# Editing a nanobody against a filamentous hemagglutinin domain

A tryptophan on a β-strand of the target lay at the heart of this binding site, with a leucine and an asparagine just before it in the chain. The target was a filamentous hemagglutinin N-terminal domain-containing protein from Pseudomonadota, possibly a single domain of it, and the binder was a 118-residue nanobody. All structures and binding outcomes here were computed, and none came from an assay.

Target sequence: ADRAILNWETFNIGRQTTVDFDQQSNWALLNRVNDPSARPSQIQGQIKADGTVMLVNRNGVVFSGSSQVDVRNLVAAAASISDSQFR

Starting nanobody: EVQLQESGGGLVQAGGSLRLSCAASGSISGIFQMGWYRQAPGKQREVVAVINNAGVIMYVDSVKGRFTISRDNAKNTVYLQMNSLKPEDTAVYYCNVNLDEYGRDFEWGKGTLVTVSS

The two are predicted to dock like this:
């Protein structure tokens, strides 16, 4: 449908890395990070998508000065979110 | 308990192709997400591609257009078709599955080596 979920143990983007989410422009994509070592997500590189990208890590999301975001909408949160809350 | 078995790695010339497979076995009621990661010497493990049970796909940009991820839910198997291989694709490729939709149960394969020579 127009809402989708990807689950991650870790989600870090290095300075020379670009992550391109293959999604429709009207989609909301939740990237839920459950890091067993309780680390924040480190975003130093580029995120690309045609739609809405959500990145949720209860341990935080850190964007460095080198990061670039090329998405329709970005939501980054240091919180927990369930499927029912997302939908 | 779930076990992952990768296959399809090997040595290939630049410009060539390989197809990786990863079959999950054991006590499986369903697999929410499957994916491929790789680790080159001296580097951290990085995502290559993932696909969830609704067909949502993500690729790292360096492989987009060259690699194709797919899954066969009846066989609990994920594939990675790797075309136009480059020396920088050389790495150990790891299969990863996420068993539940809340992202709490992950399993990793032991990895399969892919070497791309110039």
């Amino acid at each position: 449908a127009d809402r989708a979920i990807l689950n991650w143990e870790t989600f870090n983007i290095g300075r020379q890395t670009t992550v391109d989410f293959d999604q429709q422009s009207n989609w909301a994509l939740l990237n839920r990070v459950n890091d067993p070592s309780a680390r924040p997500s480190q975003i130093q590189g580029q995120i690309k998508a045609d739609g809405t990208v959500m990145l949720v890590n209860r341990n935080g999301v850190v964007f460095s000065g080198s990061s670039q975001v090329d998405v329709r909408n970005l939501v980054a949160a240091a919180a927990s979110i369930s499927d029912s809350q997302f939908r | 308990e779930v076990q992952l078995q990768e296959s399809g790695g090997g040595l290939v010339q630049a410009g060539g192709s390989l197809r990786l497979s990863c079959a999950a076995s054991g006590s499986i009621s369903g697999i929410f997400q499957m994916g491929w990661y790789r680790q080159a010497p001296g580097k951290q493990r990085e995502v290559v591609a993932v696909i969830n049970n609704a067909g949502v796909i993500m690729y790292v940009d360096s492989v987009k257009g060259r690699f194709t991820i797919s899954r066969d839910n009846a066989k609990n198997t994920v594939y990675l078709q790797m075309n136009s291989l480059k020396p920088e694709d050389t790495a150990v490729y790891y299969c990863n599955v996420n068993l539940d939709e809340y992202g709490r149960d992950f399993e990793w394969g032991k990895g399969t080596l892919v070497t791309v020579s110039s």

Residues are numbered sequentially along each chain, not by an antibody scheme. The target's tryptophan, Trp8, touched the nanobody's framework, CDR2 and CDR3. Nearby, the binder's backbone hydrogen-bonded to that of target Thr18, Asp20 and Asp22. Each design was made from and compared with the reference, the best design up to that point. Edits always name binder residues.

## R104G

Arg104 in CDR3 only grazed target Asn34. Replacing it with glycine was predicted to be neutral. Gly104 remained just as peripheral, and although binder residues 102 and 103 lost their backbone hydrogen bonds to Asn34, those bonds apparently mattered little. The starting design remained the reference.

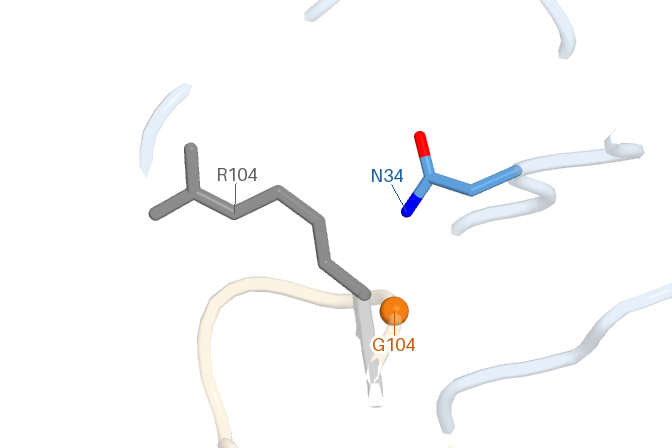
R104G near target Asn34, with the old side chain gray, the new one orange and target residues blue. These views use one predicted model apiece and draw its polar contacts as dashes; the text goes by what most predictions agree on, which may be fewer bonds.

## Q33S/G103N

Gln33 in CDR1 lay against target Leu6 and hydrogen-bonded to the backbone of Asn7, while the backbone of Gly103 in CDR3 bonded to target Asn34. The pair of edits was predicted to be severely damaging. No reliable complex was modelled. Serine may have been too short or asparagine too bulky, but their effects could not be separated.

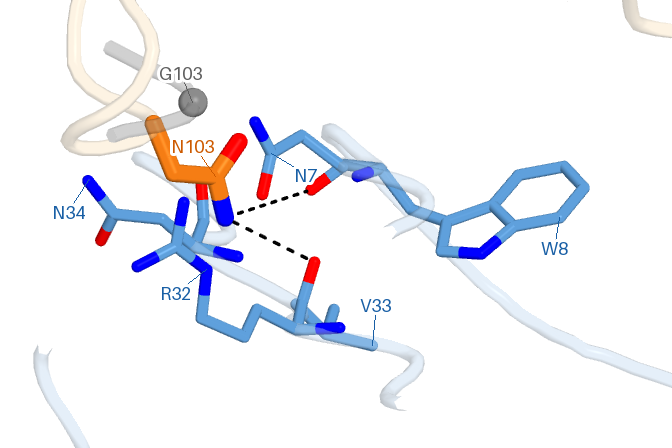
G103N with target Asn7, Trp8, Arg32 and Asn34.

## Y102M

Tyr102 in CDR3 made a backbone hydrogen bond to target Asn34. Methionine was predicted to be tolerated, without gain, and was not kept. The bond survived, and binder Gln33 and Asn98 settled against target Asn7. The aromatic ring therefore seemed dispensable.

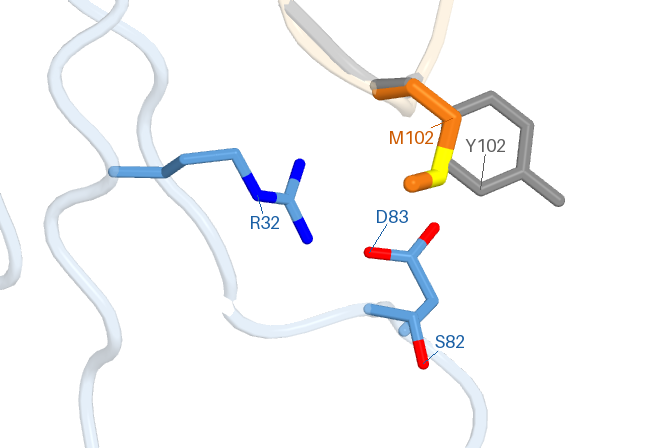
Y102M with target Arg32, Ser82 and Asp83.

## N52V

Asn52 in CDR2 hydrogen-bonded to the backbone of target Ile5 and rested on Leu6. The valine design was a poorer predicted binder. Val52 still touched Leu6, but a hydrocarbon side chain cannot hydrogen-bond, and losing the link to Ile5 was the likely cost.

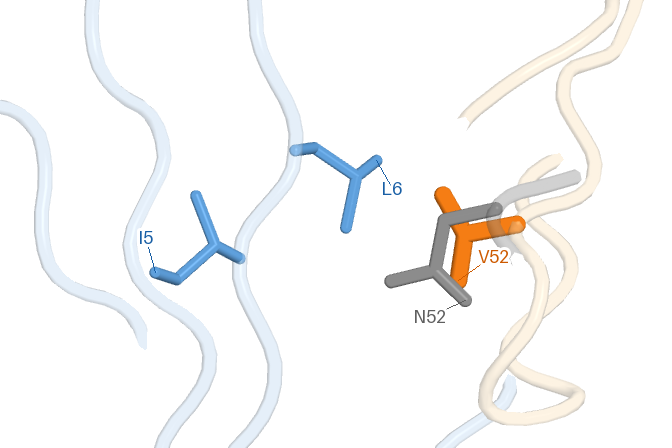
N52V beside target Ile5 and Leu6.

## N52M

The same asparagine, with its bond to target Ile5, was changed to methionine. The modelled interaction became much weaker, and no dependable pose emerged. Methionine lacks the amide and is longer than valine, so it may have added crowding to the loss of the bond.

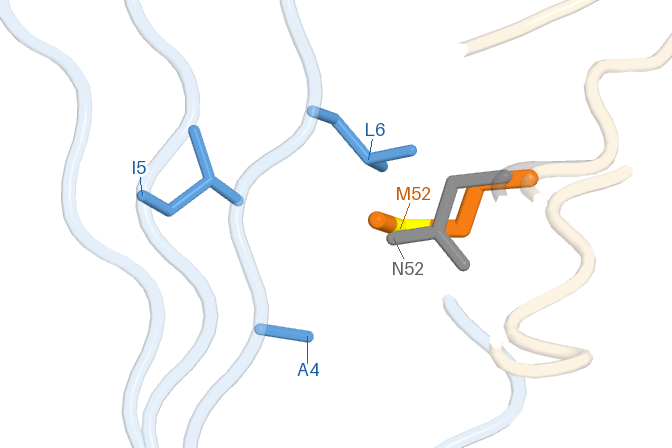
N52M beside target Ala4, Ile5 and Leu6.

## Y59V

Tyr59 in CDR2 paired with target Asp20, backbone to backbone. Valine was predicted to be neutral, so the reference stood. The hydrogen bond persisted, as might be expected for a main-chain contact and a replacement well suited to β-strands.

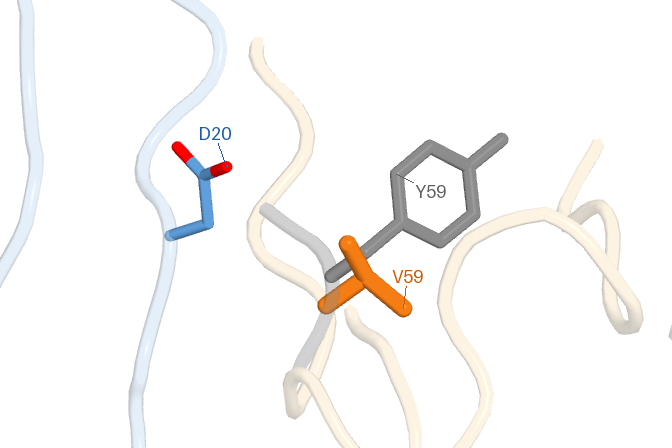
Y59V opposite target Asp20.

## Y59H/E101D

Tyr59, the partner of target Asp20, became histidine, and Glu101 in CDR3, whose backbone bonded to target Asn7 and Arg32, became aspartate. This design was a better predicted binder and became the reference. His59 kept the backbone pairing and also packed against Asp20, which binder Lys64 ceased to do. Asp101 retained only the bond to Arg32. A polar imidazole may suit an acidic neighbor, but this comparison alone could not credit either edit.

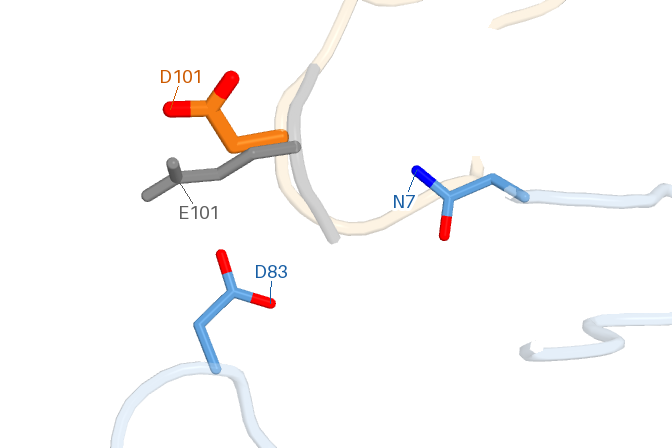
E101D with target Asn7 and Asp83.

## Q33L

Gln33 touched target Leu6 and bonded to the backbone of Asn7. Leucine was predicted to be beneficial, and the edit was carried forward. Leu33 gave up the hydrogen bond but reached both Leu6 and Trp8, and covering this hydrophobic patch probably outweighed the loss. Elsewhere, binder Val60 met target Thr17 and the Asp101 backbone bonded to Asn7, while binder Phe32 lost its packing on Ile5 and Asn7.

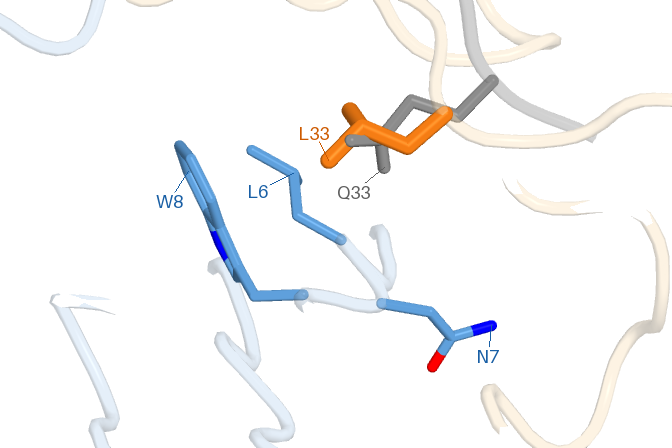
Q33L against target Leu6, Asn7 and Trp8.

## F106P

Phe106 in CDR3 lay across target Asn7, Trp8 and Glu9. Proline was predicted to be highly deleterious, leaving no credible bound structure. It removed a broad aromatic surface and constrained the backbone, either of which could have disrupted this part of the interface.

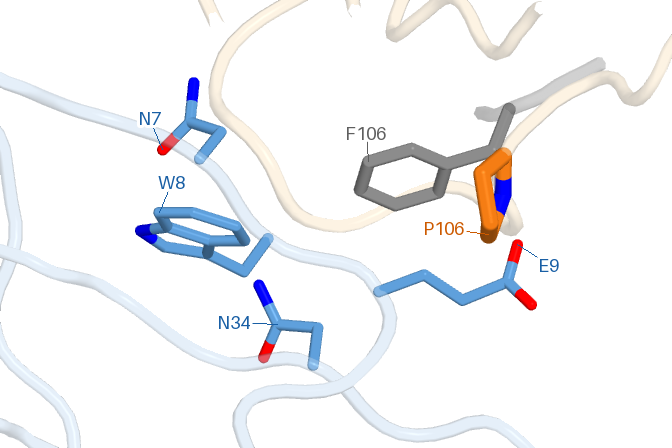
F106P laid onto the earlier design's pose, with target Asn7, Trp8, Glu9 and Asn34.

## G103L

Gly103, whose backbone bonded to target Asn34, was changed to leucine. The result was a far poorer predicted binder that could not be placed reliably on the target. The loop may have needed glycine's conformational freedom or lacked room for a side chain, which would also fit the outcome of Q33S/G103N.

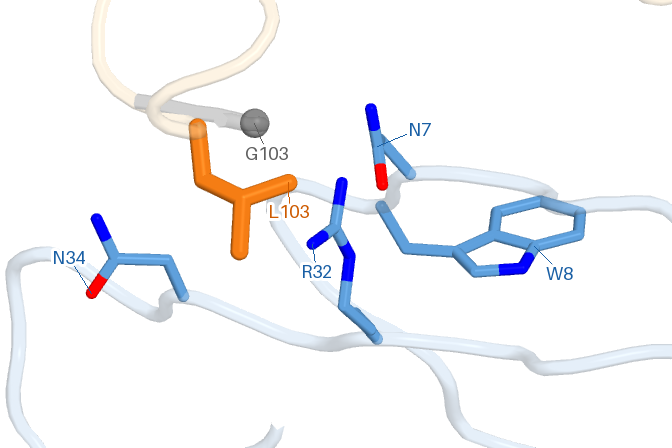
G103L among target Asn7, Trp8, Arg32 and Asn34.

## M58L

Met58 in CDR2 packed against target Trp8, Val19 and Phe21. Leucine was predicted to be very damaging, and the complex could not be modelled with confidence. Although similar in size and hydrophobicity, leucine is branched and may not have fitted a space that flexible methionine could thread through.

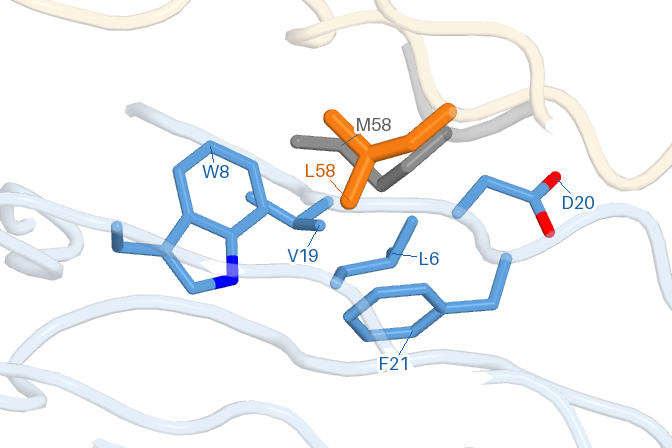
M58L facing target Trp8, Val19 and Phe21.

## L33E/R104D

Leu33 covered target Leu6 and Trp8, and Arg104 brushed Asn34. With both made acidic, the modelled interaction became weaker. Glu33 touched Leu6 and hydrogen-bonded to Asn7 but left Trp8, and binder Asn98 and Asp101 lost their own bonds to Asn7. Asp104 stayed peripheral. A charge on the hydrophobic patch was a plausible cause, though neither edit was tested alone.

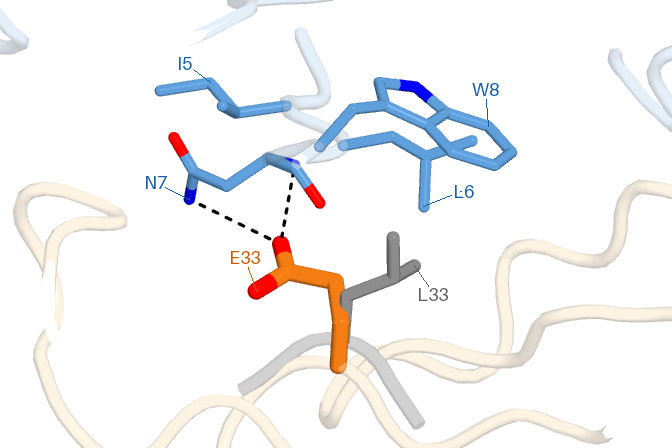
L33E with target Leu6, Asn7 and Trp8.

## V56L

In the reference, Val56 in CDR2 touched target Leu29. Leucine was predicted to be deleterious. It reached Leu6 and Trp27 as well as Leu29, while the bond from binder Asp101 to target Asn7 disappeared. The larger side chain may have shifted the binder, so wider hydrophobic contact need not mean a better fit.

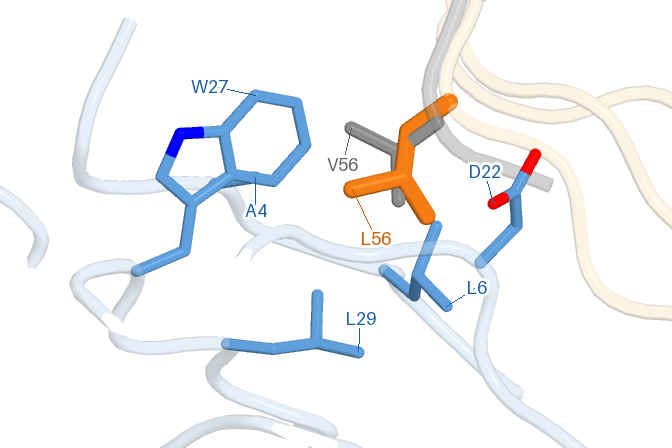
V56L near target Leu6, Trp27 and Leu29.

## N52W

Asn52, still bonded to the backbone of target Ile5, was replaced with tryptophan. The modelled interaction became far weaker, with no trustworthy pose. The large indole probably could not fit where the small amide had approached the target strand.

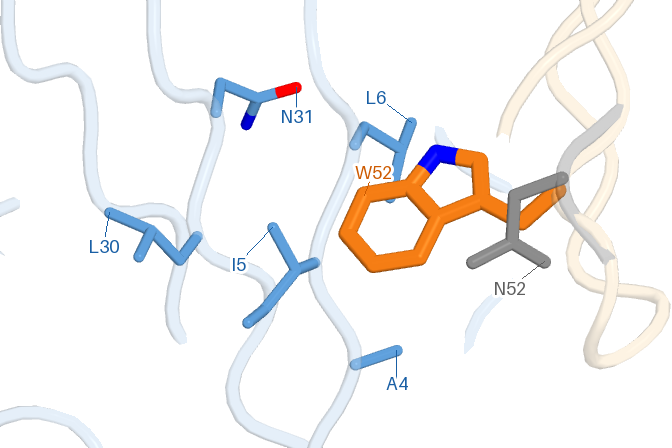
N52W laid onto the earlier design's pose, with target Ala4, Ile5 and Leu6.

## M58A

Met58, lying against target Trp8, Val19 and Phe21, was shortened to alanine. The edit was predicted to be advantageous, and this design became the reference. Ala58 touched only Phe21, and binder Val56 gained contact with target Leu6. Together with M58L, this suggested a cramped position where methionine was accommodated, leucine was obstructive and a methyl group let the surfaces settle together.

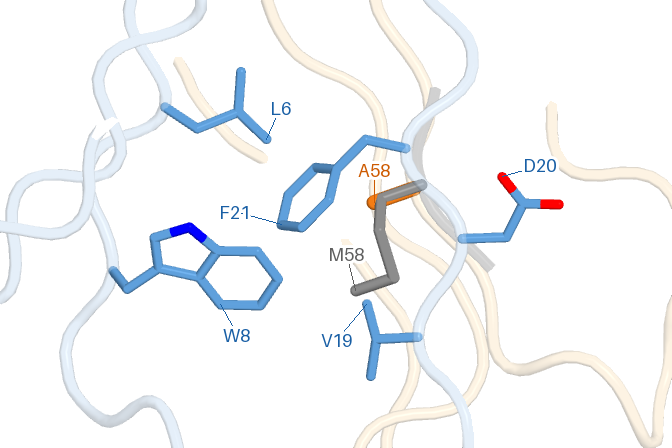
M58A facing target Trp8, Val19 and Phe21.

## N98H/R104N

Asn98 in CDR3 both packed against and hydrogen-bonded to target Asn7, whereas Arg104 scarcely met Asn34. The design was a much poorer predicted binder, and its placement was uncertain. Since position 104 had accepted glycine, disruption of the Asn7 contact by histidine seemed the likelier cause, but this was not isolated.

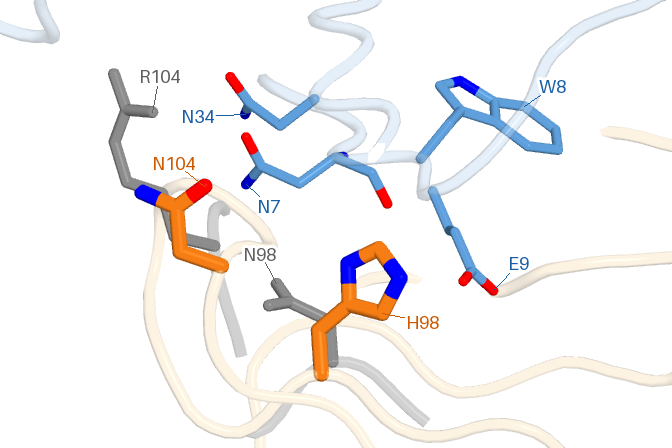
N98H/R104N with target Asn7, Trp8, Glu9 and Asn34.

## V50W/G103R

Val50 in CDR2 rested on target Trp8, and the Gly103 backbone bonded to Asn34. Together the edits were predicted to be severely damaging and yielded no convincing complex. Both added considerable bulk. Because leucine alone had been disruptive at 103, the effect of Trp50 remained unknown.

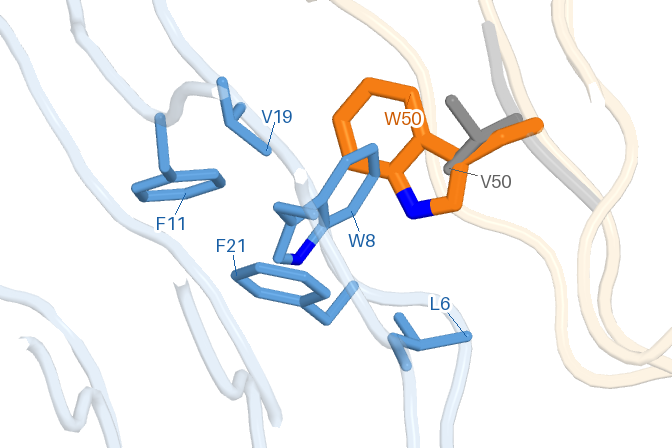
V50W with target Leu6, Trp8, Val19 and Phe21.

## H59Y

His59, which paired with and packed against target Asp20, was returned to tyrosine. The modelled interaction became much weaker. Tyr59 kept the backbone bond but lost the packing, which binder Lys64 resumed. This isolated a preference for histidine in the edited background and suggested that it had contributed to the gain from Y59H/E101D. The modest contact changes did not explain the size of the drop.

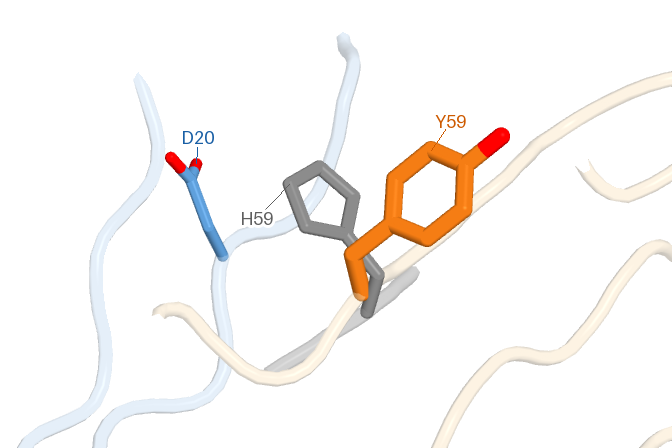
H59Y opposite target Asp20.

## N52R/Y102R

Asn52 bonded to target Ile5 and touched Leu6, while Tyr102 now only skimmed Asn7, Arg32 and Asn34. The double arginine design was a far poorer predicted binder, without a reliable pose. Arg52 would fit the pattern of damaging replacements there, but Arg102 might also have been repelled by target Arg32.

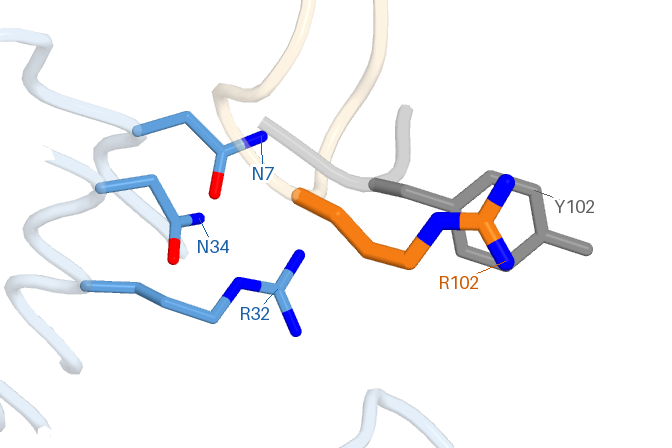
Y102R laid onto the earlier design's pose, with target Asn7, Arg32 and Asn34.

## The resulting design

The best design carried Q33L/M58A/Y59H/E101D. It was a far better predicted binder than the starting nanobody, and its interface was modelled with confidence.

Final sequence: EVQLQESGGGLVQAGGSLRLSCAASGSISGIFLMGWYRQAPGKQREVVAVINNAGVIAHVDSVKGRFTISRDNAKNTVYLQMNSLKPEDTAVYYCNVNLDDYGRDFEWGKGTLVTVSS

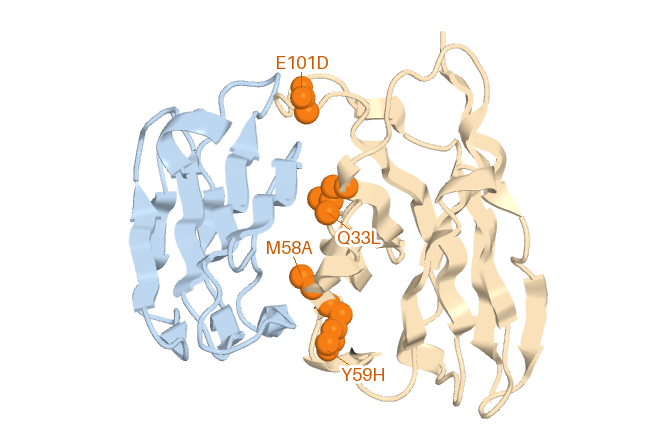
The whole final complex, with the target pale blue, the binder pale orange and the side chains that differ from the start as orange spheres.

## What the target wanted from a binder

The predictions favored a closely fitted hydrophobic cover for target Leu6 and Trp8. Binder Leu33, Val47, Val50 and Phe106 surrounded Trp8, with Val56 on Leu6 and Leu29. Leucine was preferred to glutamine at 33, but smaller side chains were favored nearby: valine at 56, and alanine at 58 against target Phe21.

Polar contacts framed this patch. The backbones of binder residues 57, 59 and 61 paired with target Asp22, Asp20 and Thr18, and histidine was the favored side chain at 59. Binder Asp61 and Lys64 formed salt bridges with target Lys48 and Asp20, and Trp108 bonded to Glu9, although these positions were never varied. The predictions supported keeping a small amide at 52 for the backbone of target Ile5, glycine at 103 and, less certainly, asparagine at 98 for target Asn7. Positions 102 and 104 appeared more permissive.

The changes to avoid, according to the predictions, were hydrophobic or bulky replacements at 52, leucine at 56 or 58, a return to tyrosine at 59, added bulk at 103, proline at 106 and probably a negative charge at 33.